# Reading a Nanobody Interface on a Dihydrofolate Reductase

The target is dihydrofolate reductase from Pirellulaceae: MRKIIYFVTASLDGFIARPSGAIDWLIQAEGNEDFGFATFLESIDTVVQGRNTYEQVLTFGPYPYAEKKNFVFSRKLLQCQHAEVVRQGVSDFVRWIHSRPGKDVWLVGGGQLAASFLHVGAIDEIKVFVQPILLGEGLPIVAHIGRDTRLKVKYSHTFGQGLVQIDYDVLR

The binder is a nanobody, numbered straight along the chain as shown: QVQLVESGGGLVQPRGSLRLSCAASGFKGFRYSMSWYRQAPGKEREMVSTIFFIFNPKNYSDSVKGRFTISRDNAKNTVYLHMNSLKPEDTAVYYCNAHVPEDGPWGQGTQVTVSS

In silico complex, binder last:
């Protein structure tokens, strides 16, 4: 079964961005260190984003995920240069993904879309990279969903520069 | 004042190699990525390779994949393009560009000529 994986980086206090959306606080990798990202990219064939996340990614340079199948959730956009626009609900999209063969699916974010996927039980794993910073406020890693979701730790690893990877299975 | 200076271009025989450098100065803020582009006479500028500074992913155009490698040296504030197995079709002016929260500068370019 194809997995839907929330691969994300966050502050120690659980934010993925400043309230403005800024990510100027993220560690920039040194040397050839990639924190396992190349291996993760090889394991997925599909990238899923909310509108705000997609628009922010466009500002990072040439679109980084062009070799993958790309989907952007939006009721407002008519089309995207680098992605197919999904207007249907998350449940319908997840059923469609599970009806097709392929590799795993990367849920990029943001926290509102992640909450929508969690609400329908669609996230199989969370891979979080914890930055060594407390922001005090910001956009949460998962927006409000009104209930707890239990996690089981699978793996953890401390990288240089103080970045800590924690992989979880999402329990249902 | 932000400046990008490309160097390392030149005349090379087919199947030869070159290393281009893009030295950055005057940056004081966060950078998302740096890219190499190229433009041959009469053609549109095209992306060649990009290195992103968070998680360090690297992208390549199909025409150079497997032959070119992008890398960086943070201590020198420099990004490199290692070009191997060069073909006459790689002849172009090569430019670097930095992607920052505000529009970033372009360098003046360095000529790469692969003899036919």
């Amino acid at each position: 079964m194809r997995k839907i994986i929330y691969f994300v980086t966050a502050s120690l206090d659980g934010f993925i961005a400043r309230p403005s959306g800024a990510i100027d606080w993220l560690i920039q990798a040194e040397g050839n260190e990639d924190f396992g990202f190349a291996t993760f990219l090889e394991s997925i064939d599909t990238v899923v984003q909310g509108r705000n996340t997609y628009e922010q990614v466009l500002t990072f340079g040439p679109y980084p995920y062009a070799e993958k199948k790309n989907f952007v959730f939006s009721r407002k956009l008519l089309q995207c240069q680098h992605a197919e626009v999904v207007r249907q609900g998350v449940s319908d999209f997840v059923r469609w993904i599970h009806s097709r063969p392929g590799k795993d699916v990367w849920l990029v974010g943001g926290g509102q879309l992640a909450a929508s996927f969690l609400h329908v039980g669609a996230i199989d794993e969370i891979k979080v990279f914890v930055q060594p910073i407390l922001l005090g406020e910001g956009l949460p890693i998962v927006a409000h969903i009104g209930r707890d979701t239990r996690l089981k730790v699978k793996y953890s690893h401390t990288f240089g520069q103080g970045l800590v990877q924690i992989d979880y299975d999402v329990l249902r | 004042q932000v400046q990008l200076v490309e160097s390392g271009g030149g005349l090379v025989q087919p199947r030869g190699s070159l290393r281009l450098s893009c030295a950055a100065s005057g940056f004081k803020g966060f950078r998302y990525s740096m890219s190499w582009y190229r433009q041959a006479p009469g053609k549109e500028r095209e992306m060649v390779s990009t290195i992103f500074f968070i998680f360090n992913p690297k992208n390549y155009s199909d025409s150079v994949k497997g032959r070119f490698t992008i890398s960086r040296d943070n201590a020198k504030n420099t990004v490199y393009l290692h070009m191997n197995s060069l073909k006459p079709e790689d002849t172009a002016v090569y430019y670097c560009n930095a992607h920052v929260p505000e529009d970033g500068p372009w360098g003046q370019g360095t000529q790469v000529t692969v003899s036919s």

Structures and verdicts alike are computed: each call on binding reflects how good the modelled interface looks, and no experiment stands behind it.

## The first loop beside D24 and F60

Is the F30K/P57E mutant predicted to be worse at binding the target than the starting design?

No, it is predicted to be better, so both mutations carry forward into the working design. In CDR1, the first binding loop, F30 lies against the target's D24 and Q28. K30 stays against D24, and its side chain hydrogen-bonds to the backbones of D24 and L26. In CDR2, the second loop, P57 touches the target's F37; E57 keeps that contact and adds L41. A positive lysine probably suits negative D24, but the two mutations arrive together and the credit can't be divided.

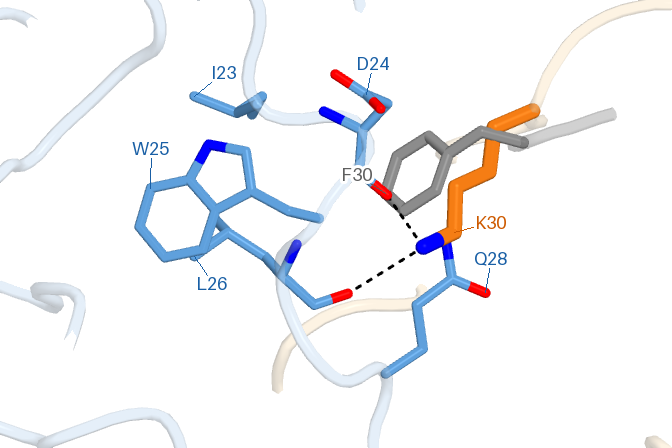
Close-up of F30K with target residues I23, D24, W25, L26 and Q28; the old side chain is gray, the new one orange and the target's residues blue. Each close-up shows one of several predicted models, with close polar atoms joined by dashes; the text follows the consensus of the predictions, so the two can differ.

Which direction does predicted binding move with S33K/S35A/F52V/N56F?

Downward, and by a large margin, so the working design stays as it was. The model finds no dependable placement for this mutant, which leaves no new contacts to read. What was at stake is clear, though. S33 hydrogen-bonds to the backbone of the target's F60, F52 packs against F60, G61 and P64, and N56 touches A29 while bonding to the backbones of G31 and E33. S35 only grazes P62. Swapping a large aromatic ring for a small valine at 52 may well hurt, but four changes at once hide each one's share.

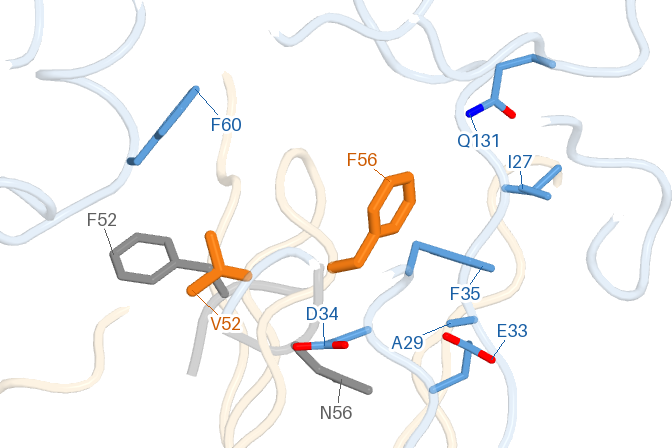
Close-up of N56F and F52V with target residues I27, A29, E33, D34, F35, F60 and Q131.

Please excuse the basic question, but what does R31A/Y32M/S33D/T50S do to predicted affinity for the target?

It reduces it, by a large step, and the working design is unchanged. R31 bonds to the target's Q28 through its own backbone, and A31 still does. T50 and S50 both sit only lightly near P62. The bigger differences are next door: Y32 packs on I23 and F60, while M32 keeps only I23, and D33 loses the hydrogen bond that S33 makes to F60's backbone. K30 also leaves D24, F52 leaves G61 and E57 leaves L41. Losing tyrosine's aromatic ring beside F60 is a likely part of the cost.

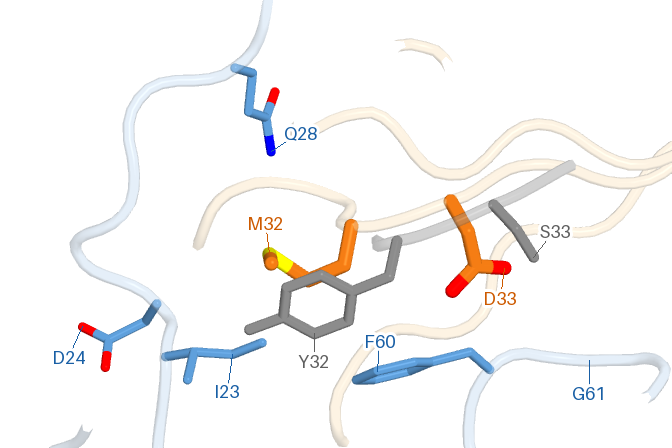
Close-up of Y32M and S33D with target residues I23, D24, Q28, F60 and G61.

## The second loop along L26 to F35

Would I54V/N56F be a gain or a loss for predicted binding to the target?

A loss, and a large one; neither mutation is kept. I54 packs on the target's L26 and pairs with A29, backbone to backbone. V54 keeps L26 and reaches F60, but the pairing is gone. F56 stays on A29 and adds D34 and F35, yet gives up N56's hydrogen bonds to the backbones of G31 and E33. The whole pose shifts: K30 loses its contacts with D24 and L26, while R31 gains Q28, F53 gains I23 and E57 gains Y65. One plausible reason is that phenylalanine's side chain cannot hydrogen-bond as asparagine's does.

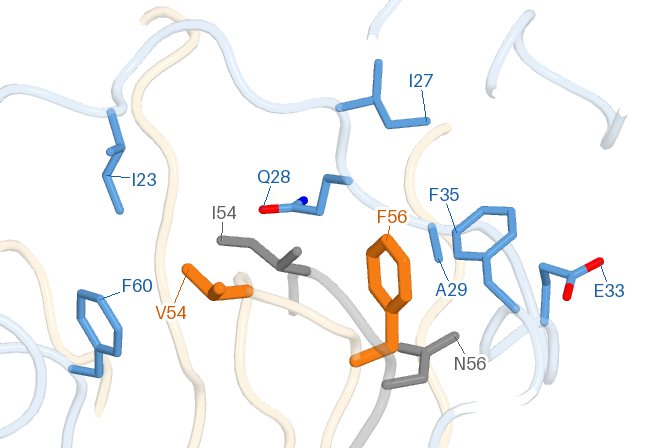
Close-up of N56F and I54V with target residues I23, I27, Q28, A29, E33, F35 and F60.

Pick the right word for the Y32L/F52W/F53Q/F55L mutant's predicted binding: stronger or weaker?

Weaker, by a wide margin, and the working design stands. L32 holds no steady contact where Y32 met I23 and F60. W52 trades G61 for P62 and gains a hydrogen bond to F60's backbone. Q53 still touches Q28 but drops F53's backbone pairing with A29. L55 keeps F35 and F37 and loses F7. K30 lets go of D24 and L26 as well, though framework residue N74 gains a bond to A29's backbone. Three aromatic side chains become non-aromatic here, which probably weakens the packing, though no single change can be blamed.

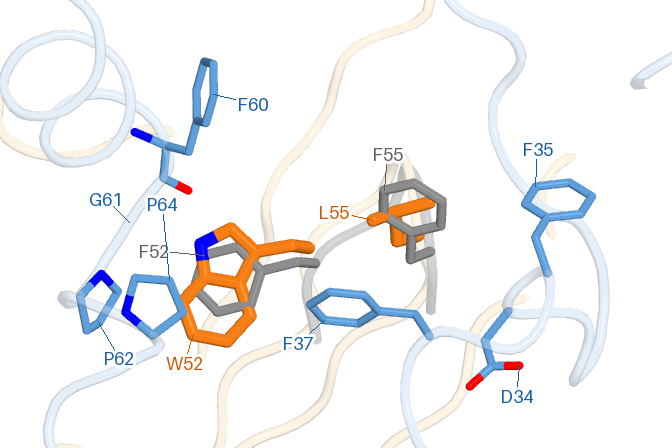
Close-up of F55L and F52W with target residues D34, F35, F37, F60, G61, P62 and P64.

What verdict would you give G29S/I54L for predicted binding to the target?

Neutral; predicted binding is about flat, and the mutations are not carried forward. Position 29 has no steady contact with the target as glycine or as serine. L54 keeps everything I54 does, packing on L26 and pairing with A29. Around them, H99 in CDR3, the third loop, gains F60, while K30 loses its packing on D24 and N56 its packing on A29. Isoleucine and leucine are equally large and greasy, which likely explains the easy exchange at 54.

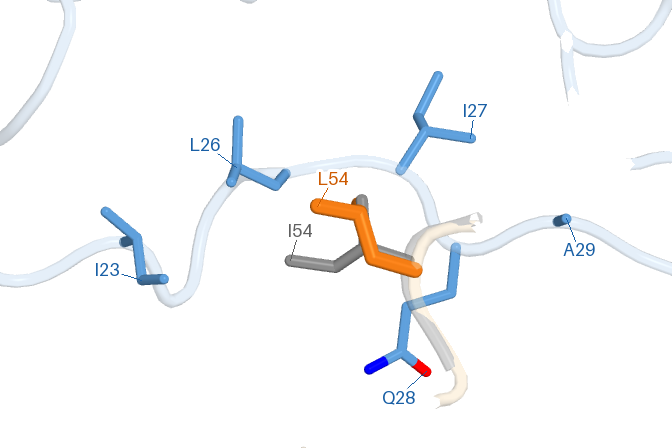
Close-up of I54L with target residues I23, L26, I27, Q28 and A29.

## Across F60 to P64 and down to F37

Is the F52Y/I54L mutant predicted to be worse at binding the target than the working design?

No, it is predicted to be about equal, and the working design is retained. L54 again repeats I54's contacts with L26 and A29. At 52 the contacts do change: F52 packs on F60, G61 and P64, whereas Y52 holds P64 and hydrogen-bonds to P62's backbone. Tyrosine keeps the aromatic ring and adds a polar group, so the new bond may offset the lost packing.

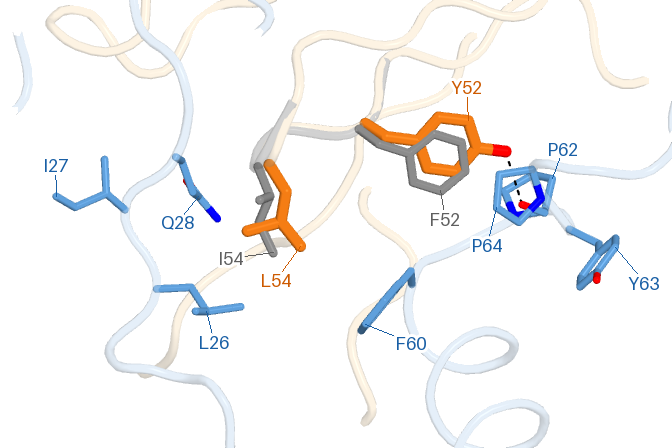
Close-up of I54L and F52Y with target residues L26, I27, Q28, F60, P62, Y63 and P64.

Which direction does predicted binding move with Y32F/T50S/F52W/F55I?

Downward, and far, so nothing is kept. F32 holds on to I23 and F60 just as Y32 does, and S50 stays as lightly placed near P62 as T50. W52 keeps F60, G61 and P64 and adds V57. The clearest local loss is at 55, where F55 packs on F7, F35 and F37 but I55 keeps only F37. Elsewhere S35 gains P62, while N56 loses A29, E57 loses L41 and N59 loses its hydrogen bond to P64's backbone. Replacing an aromatic ring among the target's phenylalanines is a likely contributor, not a proven one.

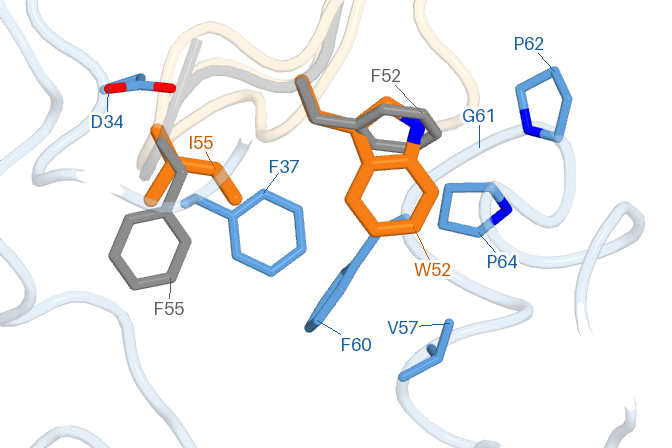
Close-up of F55I and F52W with target residues D34, F37, V57, F60, G61, P62 and P64.

Please excuse the basic question, but what does K30T/F55W do to predicted affinity for the target?

It leaves it about where it was, and the working design keeps K30 and F55. T30 still touches D24 but lacks K30's hydrogen bonds to the backbones of D24 and L26. W55 keeps F7, F35 and F37 and adds F129. N56 also gains D34, and N74 gains a bond to A29's backbone. Tryptophan is large and aromatic like phenylalanine, so it plausibly suits the same neighbours; whether it offsets a cost at 30 can't be told from the pair.

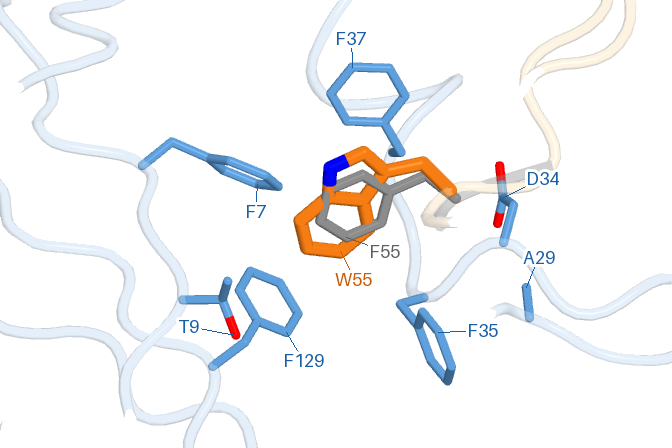
Close-up of F55W with target residues F7, T9, A29, D34, F35, F37 and F129.

Would F52Y/E57L be a gain or a loss for predicted binding to the target?

A gain, and a plain one: both mutations join the working design. Y52 exchanges F52's packing on F60 and G61 for a hydrogen bond to P62's backbone, and keeps P64. L57 holds the F37 and L41 contacts of E57 and adds Y65. Greasy leucine probably suits F37 and L41 better than charged glutamate does. F52Y was part of a flat result earlier, alongside I54L, which hints at E57L, but neither mutation is tested alone.

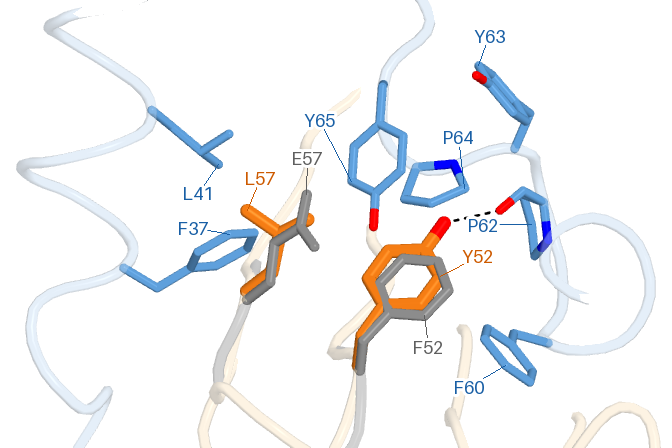
Close-up of F52Y and E57L with target residues F37, L41, F60, P62, Y63, P64 and Y65.

## Both loops and the residues behind them

Pick the right word for the Y32R/F53L/I54L/N56H mutant's predicted binding: stronger or weaker?

Weaker, by a large margin, and the working design holds. R32 keeps F60 and hydrogen-bonds to T59, but leaves I23. L53 only grazes Q28 and A29, without F53's backbone pairing. L54 moves from L26 to I23 and loses its pairing with A29, although the same leucine kept both in earlier mutants. H56 bonds to the backbones of A29 and E33, loses G31, and packs on A29, N32, E33 and D34. F55 slips from F7 and F35 towards F60, while Y52 gains F60 and L57 gains P64. Swapping aromatic F53 for smaller leucine may contribute, but the four changes can't be separated.

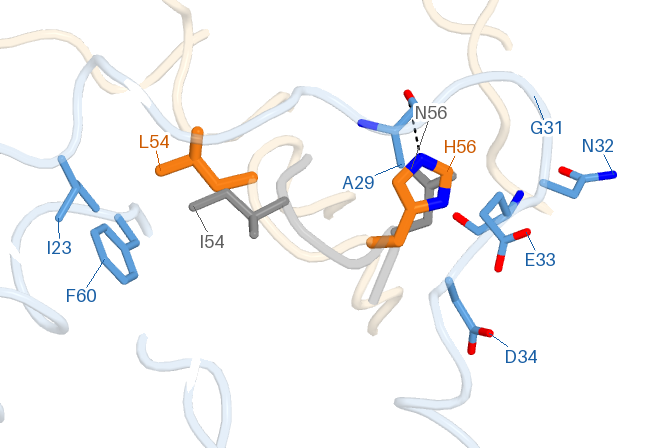
Close-up of N56H and I54L with target residues I23, A29, G31, N32, E33, D34 and F60.

What verdict would you give R31P/I54L/V100T/G104A for predicted binding to the target?

Favourable; predicted binding goes up plainly, and all four mutations enter the working design. P31 keeps the backbone hydrogen bond to Q28, and L54 keeps L26 and A29. Positions 100 and 104, in CDR3, have no steady target contact before or after. Nearby, K30 shifts its packing from D24 to Q28, Y52 gains F60, and H99 swaps P62 for F60. These small shifts don't account for the gain, and no one mutation can claim it.

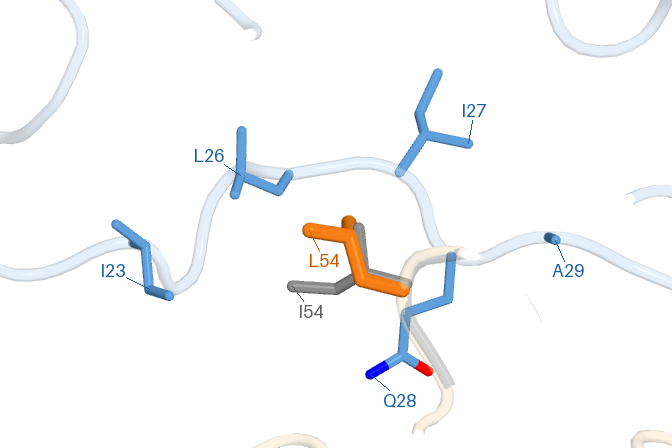
Close-up of I54L with target residues I23, L26, I27, Q28 and A29.

Is the K28T/T100S/E102D/D103E mutant predicted to be worse at binding the target than the working design?

No, it is predicted to be about equivalent, and the working design stays. None of the four positions, one in CDR1 and three in CDR3, steadily touches the target with either residue. The CDR3 swaps are also mild: serine resembles threonine, and aspartate and glutamate share a negative charge. Distance from the target is the likely reason so little changes.

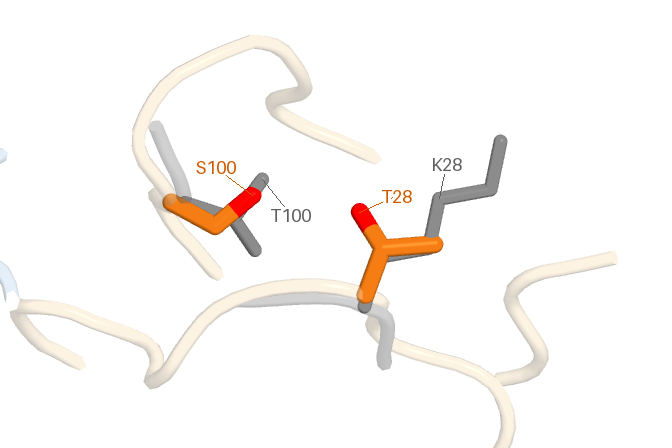
Close-up of K28T and T100S, with no target residue close enough to be drawn.

## Back to F60, A29 and F35

Which direction does predicted binding move with Y32S/S33T/S35T/Y52L?

Downward, by a large amount, so the working design is kept. S32 merely grazes Q28 and F60, where Y32 packs on I23 and F60. L52 keeps F60 but loses P64 and the hydrogen bond to P62's backbone. The other two look harmless locally: T33 keeps the bond to F60's backbone and also packs on F60, and T35 packs on P62. H99 gains P62, while K30 loses its bond to L26's backbone. Losing two aromatic rings is the likeliest cost, though the mutations come as a set.

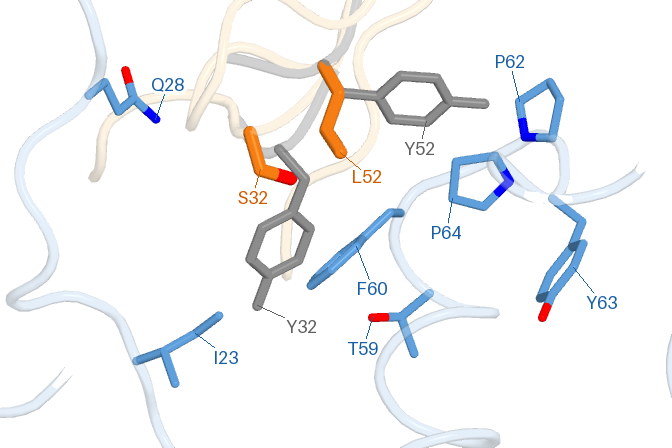
Close-up of Y52L and Y32S with target residues I23, Q28, T59, F60, P62, Y63 and P64.

Please excuse the basic question, but what does S33P/L54I/F55V/N56D do to predicted affinity for the target?

It reduces it greatly, and none of the four is kept. P33 loses S33's hydrogen bond and only skims F60 and G61. V55 gives up F7, F35 and F37 for F60. D56 bonds to A29's backbone and packs on A29, D34 and F35, but loses G31 and E33. I54 moves to I23 and F60, away from L26 and A29, which isoleucine held in earlier designs. The pose shifts: K30 loses L26 and Q28, and P31 its bond to Q28, while Y52 and H99 gain P62 and L57 gains P64. Small valine probably fills in poorly for phenylalanine, but the shares remain unknown.

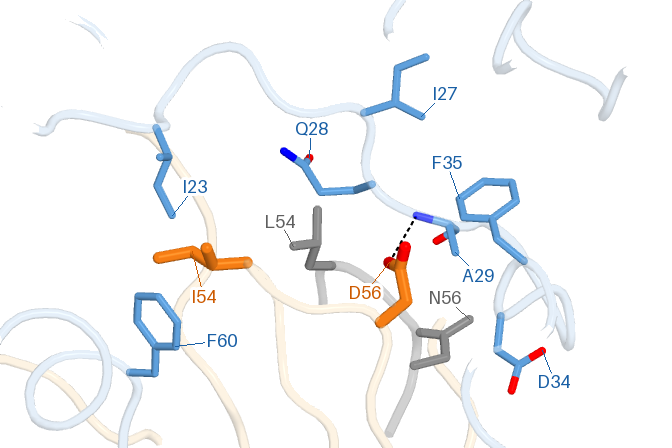
Close-up of N56D and L54I with target residues I23, I27, Q28, A29, D34, F35 and F60.

## What this target wants from a binder

The overall best is the working design that took in R31P/I54L/V100T/G104A, on top of F30K, F52Y and P57L. It is predicted to bind far better than the starting design: QVQLVESGGGLVQPRGSLRLSCAASGFKGKPYSMSWYRQAPGKEREMVSTIYFLFNLKNYSDSVKGRFTISRDNAKNTVYLHMNSLKPEDTAVYYCNAHTPEDAPWGQGTQVTVSS

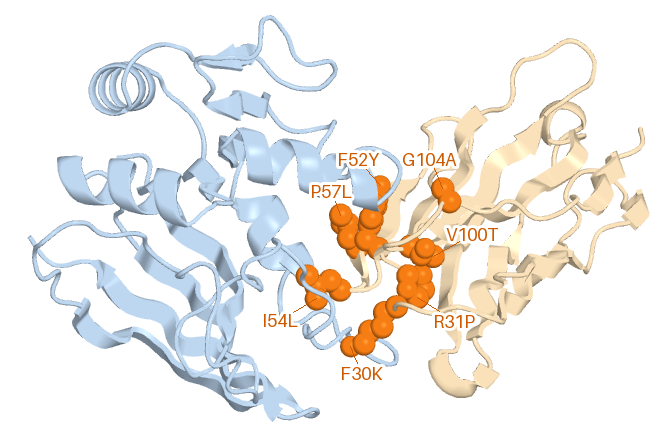
The whole final complex, target pale blue and binder pale orange, with the side chains that differ from the start as orange spheres.

The predictions favor aromatic side chains at three binder positions. At 32, tyrosine meets I23 and F60; methionine, leucine, arginine and serine all lose contact there. Phenylalanine keeps it, though only within a losing set. At 52, phenylalanine and tyrosine both serve, while valine, leucine and even tryptophan appear only in losing sets. At 55, phenylalanine or tryptophan suits F7, F35 and F37; leucine, isoleucine and valine are best avoided.

Small polar residues are favored at two more. S33 bonds to F60's backbone, and N56 to those of G31 and E33. Lysine, aspartate and proline at 33, and phenylalanine, histidine and aspartate at 56, occur only in large predicted losses. Threonine at 33 keeps the bond, so its own effect is open.

Position 53 favors phenylalanine. Position 54 accepts isoleucine or leucine, which can pack on L26 and pair with A29, but valine looks risky. Position 57 appears to favor greasy leucine beside F37 and L41. Lysine works at 30, though threonine there, paired with F55W, costs nothing overall. Positions 28, 29, 100, 102 and 103 lie away from the target and seem tolerant.

Nearly every lesson rests on mutations made together, so each is a lean in the predictions, not a settled rule.